Side-chain preferences of a nanobody modelled against a bacterial nuclease

The surface covered by the binder was a patch of beta strands and adjoining loops on a bacterial PD-(D/E)XK nuclease family protein, where aromatic and aliphatic side chains lay among polar ones. All structures and binding effects described here were predicted by computation and should not be taken as experimental results.

The target sequence was: MDAVFADGDDWIVVDWKTGRVPGPGEMPAVSLQLAVYRYAWARVLSARLGRPVELHRVRAAFHYVRAGRTVEPADLPDAEEL

The starting nanobody was: QVQLQESGGGLVQAGGSLRLSCAASGTISGIFYMGWYRQAPGKERELVAGIYSNGNPHYADSVKSRFTISRDNAKNTVYLQMNSLKPEDTAVYYCAANRILRGNTTYWGQGTQVTVSS

This is the structural model for those sequences.
């Protein structure tokens, strides 16, 4: 489940998860999905606002509801790497 | 920093109701999620319910039909209406909040006791 929230002049995409927090070795694989969500939301926001929303203005994080933790992966791929 | 203040806990008979409140204060900009967790003696802390700042709620299966979470964004307060309480709901209930700002920190309240007697 994902949604976008305003954060001042920036945005954050949050993908909430019902499972346990992945270990460090698992994080790269799960982060690819988050990168796709981030890119898709930048495009949706641009359409909604009638102006370009640059990808660097859109952060993305997982929220693990059972653990009560938010994890923001450091180096998500940009649009060219997807 | 964010301060979370729980209230509304207490002793109630089985089948009764309680309403918990959690008010956030301090540096509250960027809170995107507030939730309730509970811990009974000898058990791990477990999710009860939570609500995102866009209004989307979620619930643990064990409480889904009996508990309702709501949010007053103007007061930065979430409420947990607990109906049809059972002895199994006895626990310390903790409020949690997650902020968007750098350092993605979870803030916790000190907890409020809910005791459901048979």
């Amino acid at each position: 489940m994902d949604a976008v929230f305003a954060d001042g002049d920036d945005w954050i995409v949050v993908d909430w998860k019902t499972g346990r927090v992945p270990g460090p070795g698992e994080m790269p694989a799960v982060s690819l999905q988050l990168a796709v969500y981030r890119y898709a939301w930048a495009r949706v926001l641009s359409a909604r606002l009638g102006r370009p929303v640059e990808l660097h203005r859109v952060r993305a994080a997982f929220h693990y509801v059972r653990a009560g933790r938010t994890v923001e992966p450091a180096d998500l791929p940009d649009a060219e790497e997807l | 920093q964010v301060q979370l203040q729980e209230s509304g806990g207490g002793l109630v008979q089985a089948g009764g109701s309680l309403r918990l409140s959690c008010a956030a204060s301090g540096t509250i900009s960027g809170i995107f999620y507030m939730g309730w967790y509970r811990q009974a003696p000898g058990k791990e802390r477990e999710l009860v319910a939570g609500i995102y700042s866009n209004g989307n709620p979620h619930y643990a299966d064990s409480v889904k039909s009996r508990f309702t979470i709501s949010r007053d964004n103007a007061k930065n307060t979430v409420y947990l209406q607990m109906n049809s309480l059972k002895p199994e709901d006895t626990a310390v209930y903790y409020c949690a909040a997650n902020r968007i700002l750098r350092g993605n920190t979870t803030y916790w309240g000190q907890g409020t006791q809910v005791t459901v007697s048979s």

Residues were numbered sequentially along each chain, without an antibody numbering scheme. Each mutant was built from, and compared with, the best design so far, termed the baseline.

The first mutant changed phenylalanine 32 to tryptophan in CDR1, and isoleucine 100 to alanine and leucine 101 to methionine in CDR3. Phe32 had rested on target Phe5, Val14 and His63. Ile100 had met target Phe5, Asp7 and Ile12, with a backbone hydrogen bond to Arg59, which Leu101 only grazed. The mutant was predicted to fall far below the baseline and was discarded. No reliable pose emerged, although crowding at 32 or lost packing at 100 were plausible causes.

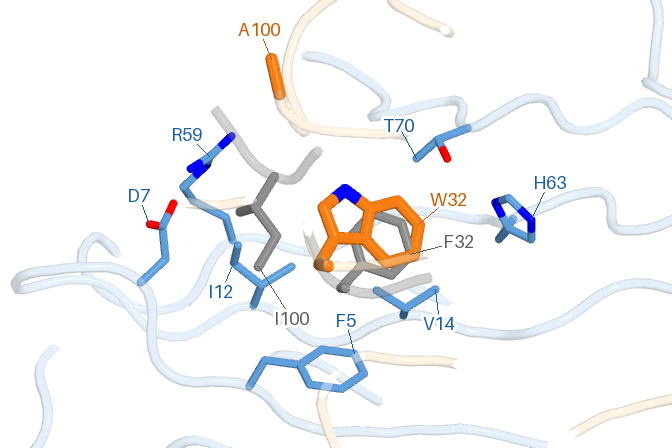
Phenylalanine 32 to tryptophan and isoleucine 100 to alanine near target Phe5, Ile12, Val14 and His63, with old side chains gray, new ones orange and target residues blue. Only one of the repeated predictions is pictured each time, with dashes for its possible hydrogen bonds; only those that persist from model to model count as bonds in the text.

Histidine 58 to aspartate in CDR2 was paired with threonine 106 to arginine in CDR3. His58 had lain against target Val65, and Thr106 had hydrogen-bonded to the backbone of target Gly68. Together these were predicted to leave a far poorer binder, and neither was kept. Without a dependable pose, the effects of the new charges could not be separated.

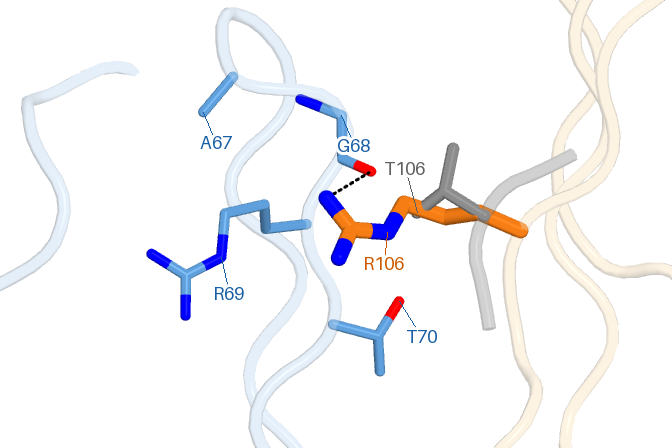
Threonine 106 to arginine beside target Ala67, Gly68, Arg69 and Thr70.

Mutating arginine 102 to leucine in CDR3 removed a positive charge close to target Arg59. The mutant was expected to associate about as readily as the baseline, which remained in place. Leucine only brushed Arg59, and the like-charge pairing had apparently cost little.

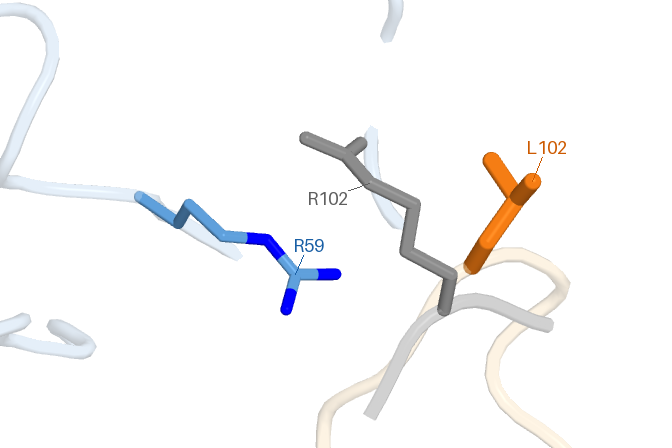
Arginine 102 to leucine beside target Arg59.

Phenylalanine 32 to tyrosine, at the contact with target Phe5, Val14 and His63, was combined with asparagine 98 to glycine in CDR3, where the amide had hydrogen-bonded to target His63 and Thr70. The pair underperformed the baseline in prediction and was dropped. The pose was uncertain, so neither the added hydroxyl nor the missing side chain could be singled out.

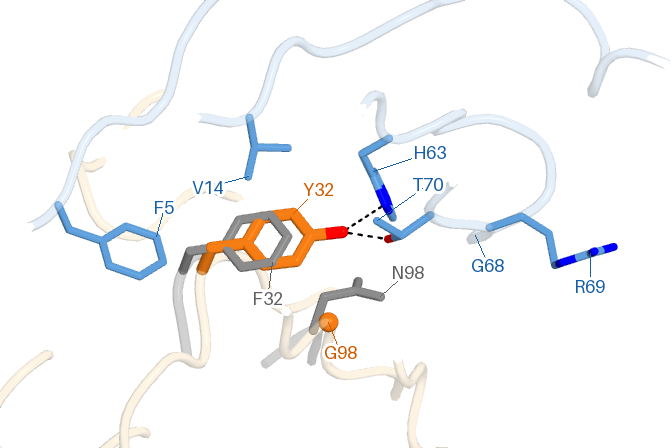
Phenylalanine 32 to tyrosine and asparagine 98 to glycine near target Phe5, Val14, His63 and Thr70.

Tyrosine 33 to phenylalanine removed the hydroxyl from a CDR1 ring lying against target His63. This was predicted to make a better binder, which became the baseline. Phe33 reached target Val65 as well as His63, and binder Asn98 also settled against His63. A wholly nonpolar ring probably suited the neighbouring valine better.

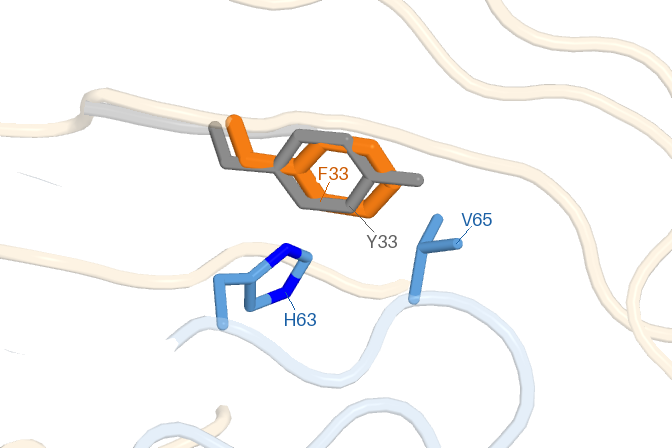
Tyrosine 33 to phenylalanine beside target His63 and Val65.

The next mutant changed phenylalanine 32 to aspartate and, in CDR2, serine 53 to valine. Phe32 had touched target Phe5, Val14, His63 and Thr70, while Ser53 scarcely reached Phe5. The modelled complex formed less readily, so the baseline stood. The pose shifted, with Val53 meeting target Phe5 and Asp32 retaining only a glancing contact there. A small charged group was probably a poor substitute on this largely nonpolar surface.

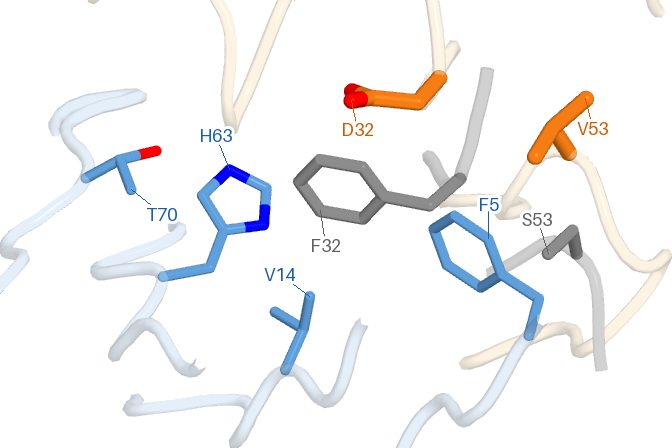
Phenylalanine 32 to aspartate and serine 53 to valine near target Phe5, Val14, His63 and Thr70.

Isoleucine 100 to valine shortened a side chain that, in this baseline, leaned on target Ile12. The mutant was predicted to track the baseline closely and was not adopted. Valine kept the contact, suggesting that the extra carbon contributed little here.

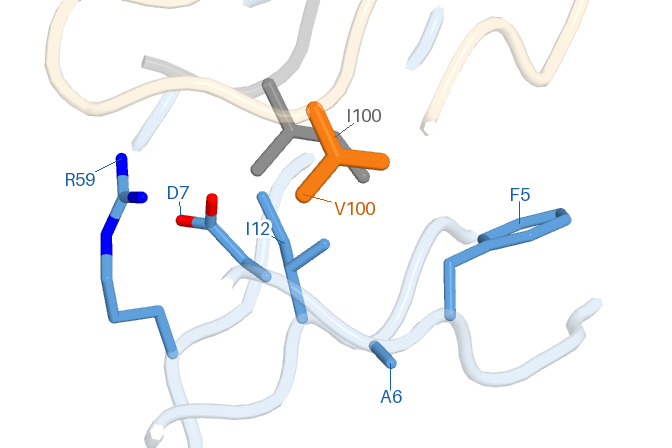
Isoleucine 100 to valine near target Phe5, Asp7, Ile12 and Arg59.

Asparagine 56 to methionine altered a CDR2 residue lying against target Trp16. Predicted binding was essentially unchanged, and the baseline was retained. Methionine touched target Met1 as well as Trp16, but the added contact brought no evident benefit.

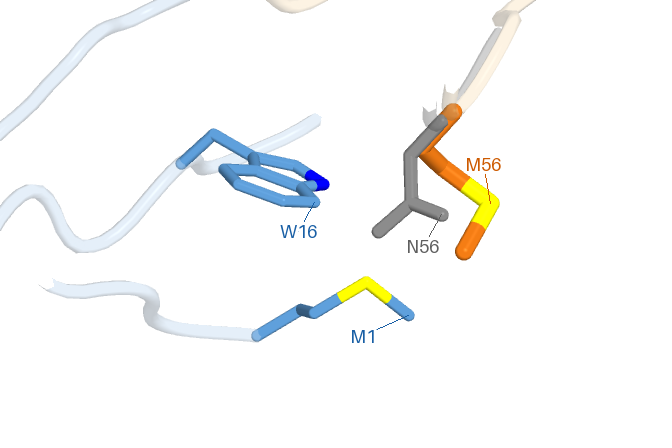
Asparagine 56 to methionine beside target Met1 and Trp16.

Asparagine 54 to valine and asparagine 56 to tyrosine in CDR2 were then combined with asparagine 104 to isoleucine in CDR3. These asparagines had touched target Phe5, Trp16 and Thr70, respectively. The mutant was expected to associate more readily and became the baseline. On the target, Val54 bridged Phe5 and Trp16, Tyr56 covered Met1 and Trp16, and Ile104 spanned Ile12 and Thr70. The backbone of binder Arg102 and Gly103 gained hydrogen bonds to target Asp7, while binder Thr106 lost its bond to Gly68. Broader nonpolar coverage probably helped, though no mutation could be credited alone.

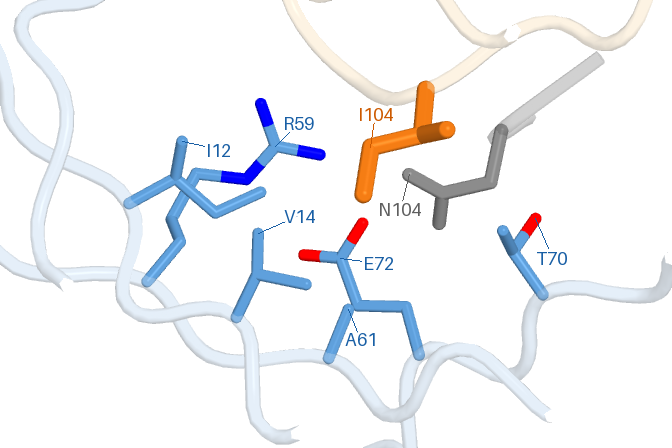
Asparagine 104 to isoleucine near target Ile12, Val14, Thr70 and Glu72.

Isoleucine 100 to leucine moved the branch point of a side chain now contacting target Phe5, Asp7 and Ile12. The mutant was predicted to underperform the baseline and was set aside. Leucine kept Ile12 but turned toward target Arg59 and Ala61, with a backbone hydrogen bond to Arg59. The CDR3 backbone bonds to target Asp7 disappeared, as did the contact of binder Ile104 with Ile12. Branching next to the backbone, shared by isoleucine and valine, may have helped to position the loop.

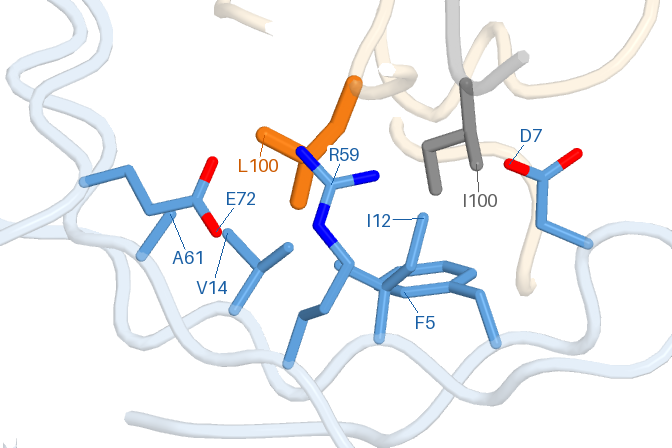
Isoleucine 100 to leucine among target Phe5, Asp7, Ile12, Arg59 and Ala61.

Tyrosine 56 to phenylalanine took the hydroxyl off the ring covering target Met1 and Trp16. The binder was predicted to be about as good as before, and tyrosine stayed. Phe56 made no lasting target contact, implying that ring packing here was dispensable.

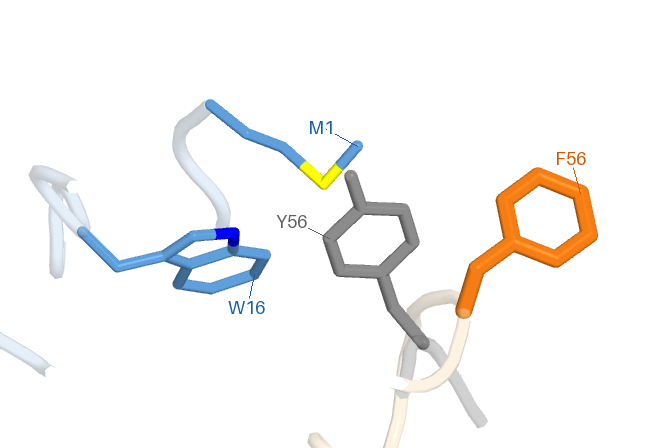
Tyrosine 56 to phenylalanine near target Met1 and Trp16.

Phenylalanine 32 to leucine was paired with isoleucine 104 to proline. On the target, Phe32 had covered Phe5, Val14 and His63, and Ile104 had covered Ile12 and Thr70. This mutant was expected to associate less readily and was rejected. Leu32 kept only Val14 and Pro104 only Thr70, while binder Ile100 and Arg102 lost their hold on target Asp7. Reduced packing or a proline-constrained loop could have been responsible.

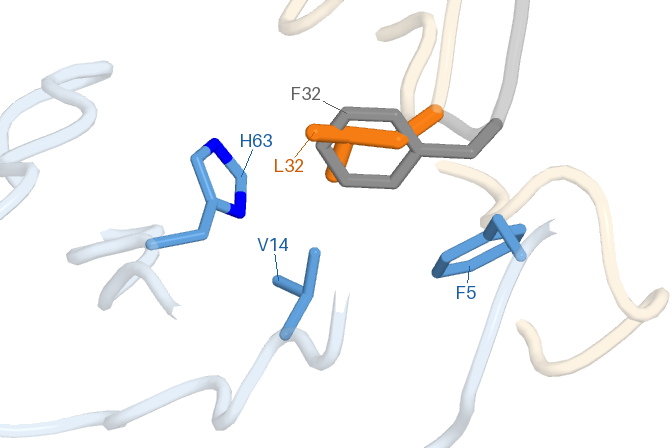
Phenylalanine 32 to leucine beside target Phe5, Val14 and His63.

Tyrosine 56 to aspartate, at the contact with target Met1 and Trp16, accompanied asparagine 98 to threonine, where the amide had hydrogen-bonded to target His63. The mutant was predicted to outbind the baseline and replaced it. Asp56 still touched Met1 and hydrogen-bonded to Trp16, presumably through the indole NH, while Thr98 sat against His63. Binder Phe32 also reached target Trp16, Ile100 reached Val14, and framework Tyr37 bonded to the Gly68 backbone. Either mutation might have driven this apparently closer fit.

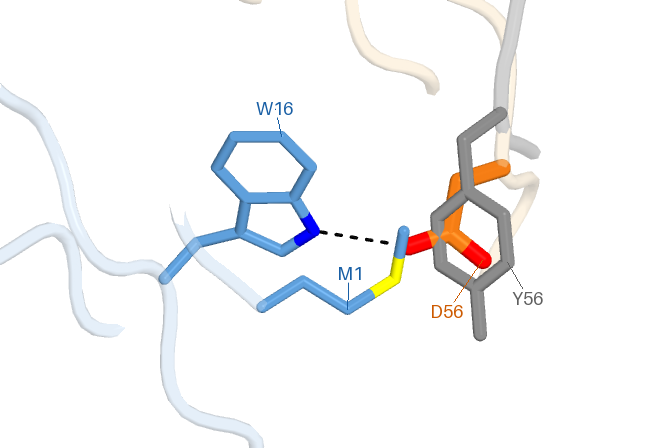
Tyrosine 56 to aspartate beside target Met1 and Trp16.

Threonine 98 to tyrosine greatly enlarged the side chain resting on target His63. This was predicted to leave a far poorer binder, and threonine was retained. No trustworthy pose was found, and the ring was probably too bulky for a site that had accommodated asparagine and threonine.

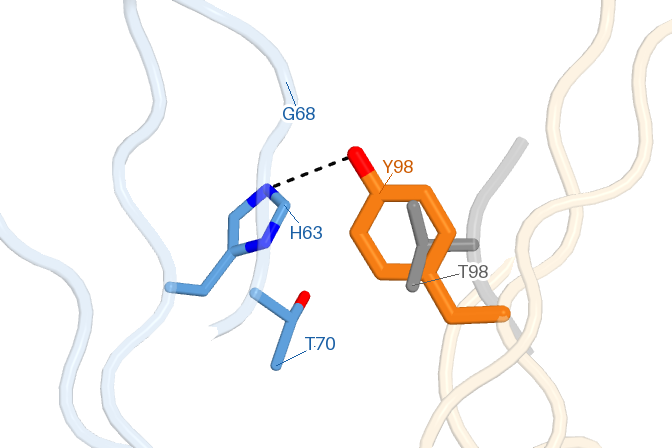
Threonine 98 to tyrosine near target His63, Gly68 and Thr70.

Phenylalanine 32 to leucine was next combined with valine 54 to asparagine. Both original residues had touched target Phe5 and Trp16, with Phe32 also covering Val14 and His63. The modelled mutant associated far less readily and was discarded. Neither replacement reached Phe5, Asn54 merely skimmed target Met1 and Trp16, and binder Asp56 lost its hydrogen bond to Trp16. Uncovering the target's aromatic patch was a likely cause.

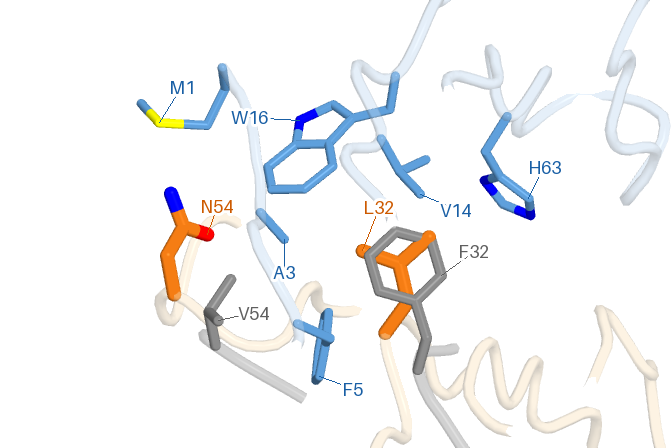
Phenylalanine 32 to leucine and valine 54 to asparagine near target Met1, Phe5, Val14, Trp16 and His63.

Valine 54 to asparagine was also paired with isoleucine 100 to valine. Val54 had bridged target Phe5 and Trp16, and Ile100 had touched target Phe5, Ile12 and Val14. The pair was predicted to underperform the baseline by a wide margin and was not kept. Asn54 lost Phe5, Val100 lost Val14, and the bond from binder Asp56 to target Trp16 again vanished. Since Val100 had been tolerated in an earlier baseline, position 54 was the likelier cause, although it was not tested alone.

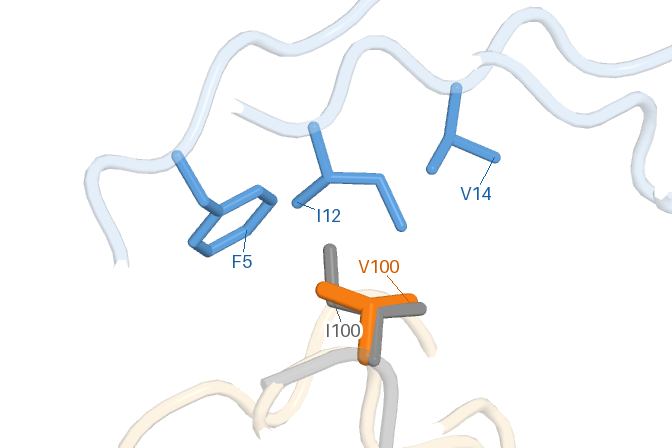
Isoleucine 100 to valine beside target Phe5, Ile12 and Val14.

The best design carried Phe33, Val54, Asp56, Thr98 and Ile104. It had a confidently modelled interface and was predicted to bind far better than the starting nanobody.

Its sequence was: QVQLQESGGGLVQAGGSLRLSCAASGTISGIFFMGWYRQAPGKERELVAGIYSVGDPHYADSVKSRFTISRDNAKNTVYLQMNSLKPEDTAVYYCAATRILRGITTYWGQGTQVTVSS

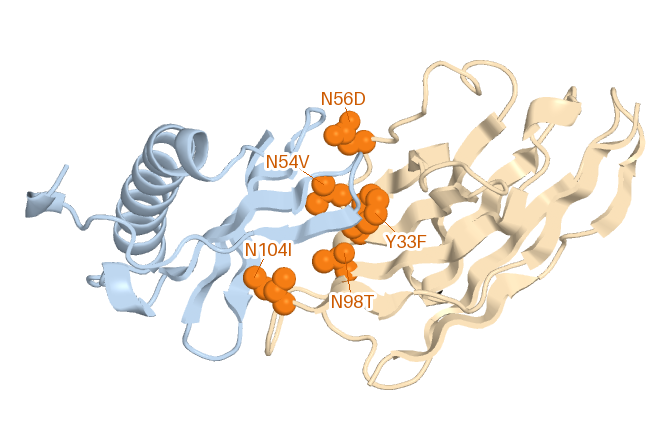
The whole final complex, with the target pale blue, the binder pale orange and side chains that differ from the start as orange spheres.

Overall, the predictions favored nonpolar coverage of the target's strands. Binder Phe32 lay over target Phe5, Val14, Trp16 and His63, and every mutant replacing it fared worse, though each carried other mutations. Phenylalanine was preferred to tyrosine at 33, beside target His63 and Val65. Valine appeared to suit 54, between target Phe5 and Trp16, and isoleucines at 100 and 104 flanked target Ile12. Position 98 seemed to need a compact side chain, while 56 accepted varied residues, including an aspartate hydrogen-bonded to target Trp16. Binder Tyr37, Leu47 and His58 held the target's Val65 loop, and Tyr52 met target Trp16 and His63, though none was varied alone. The predictions argued against a bulky ring at 98, leucine at 100 and, less directly, a return to asparagine at 54 or any replacement of Phe32.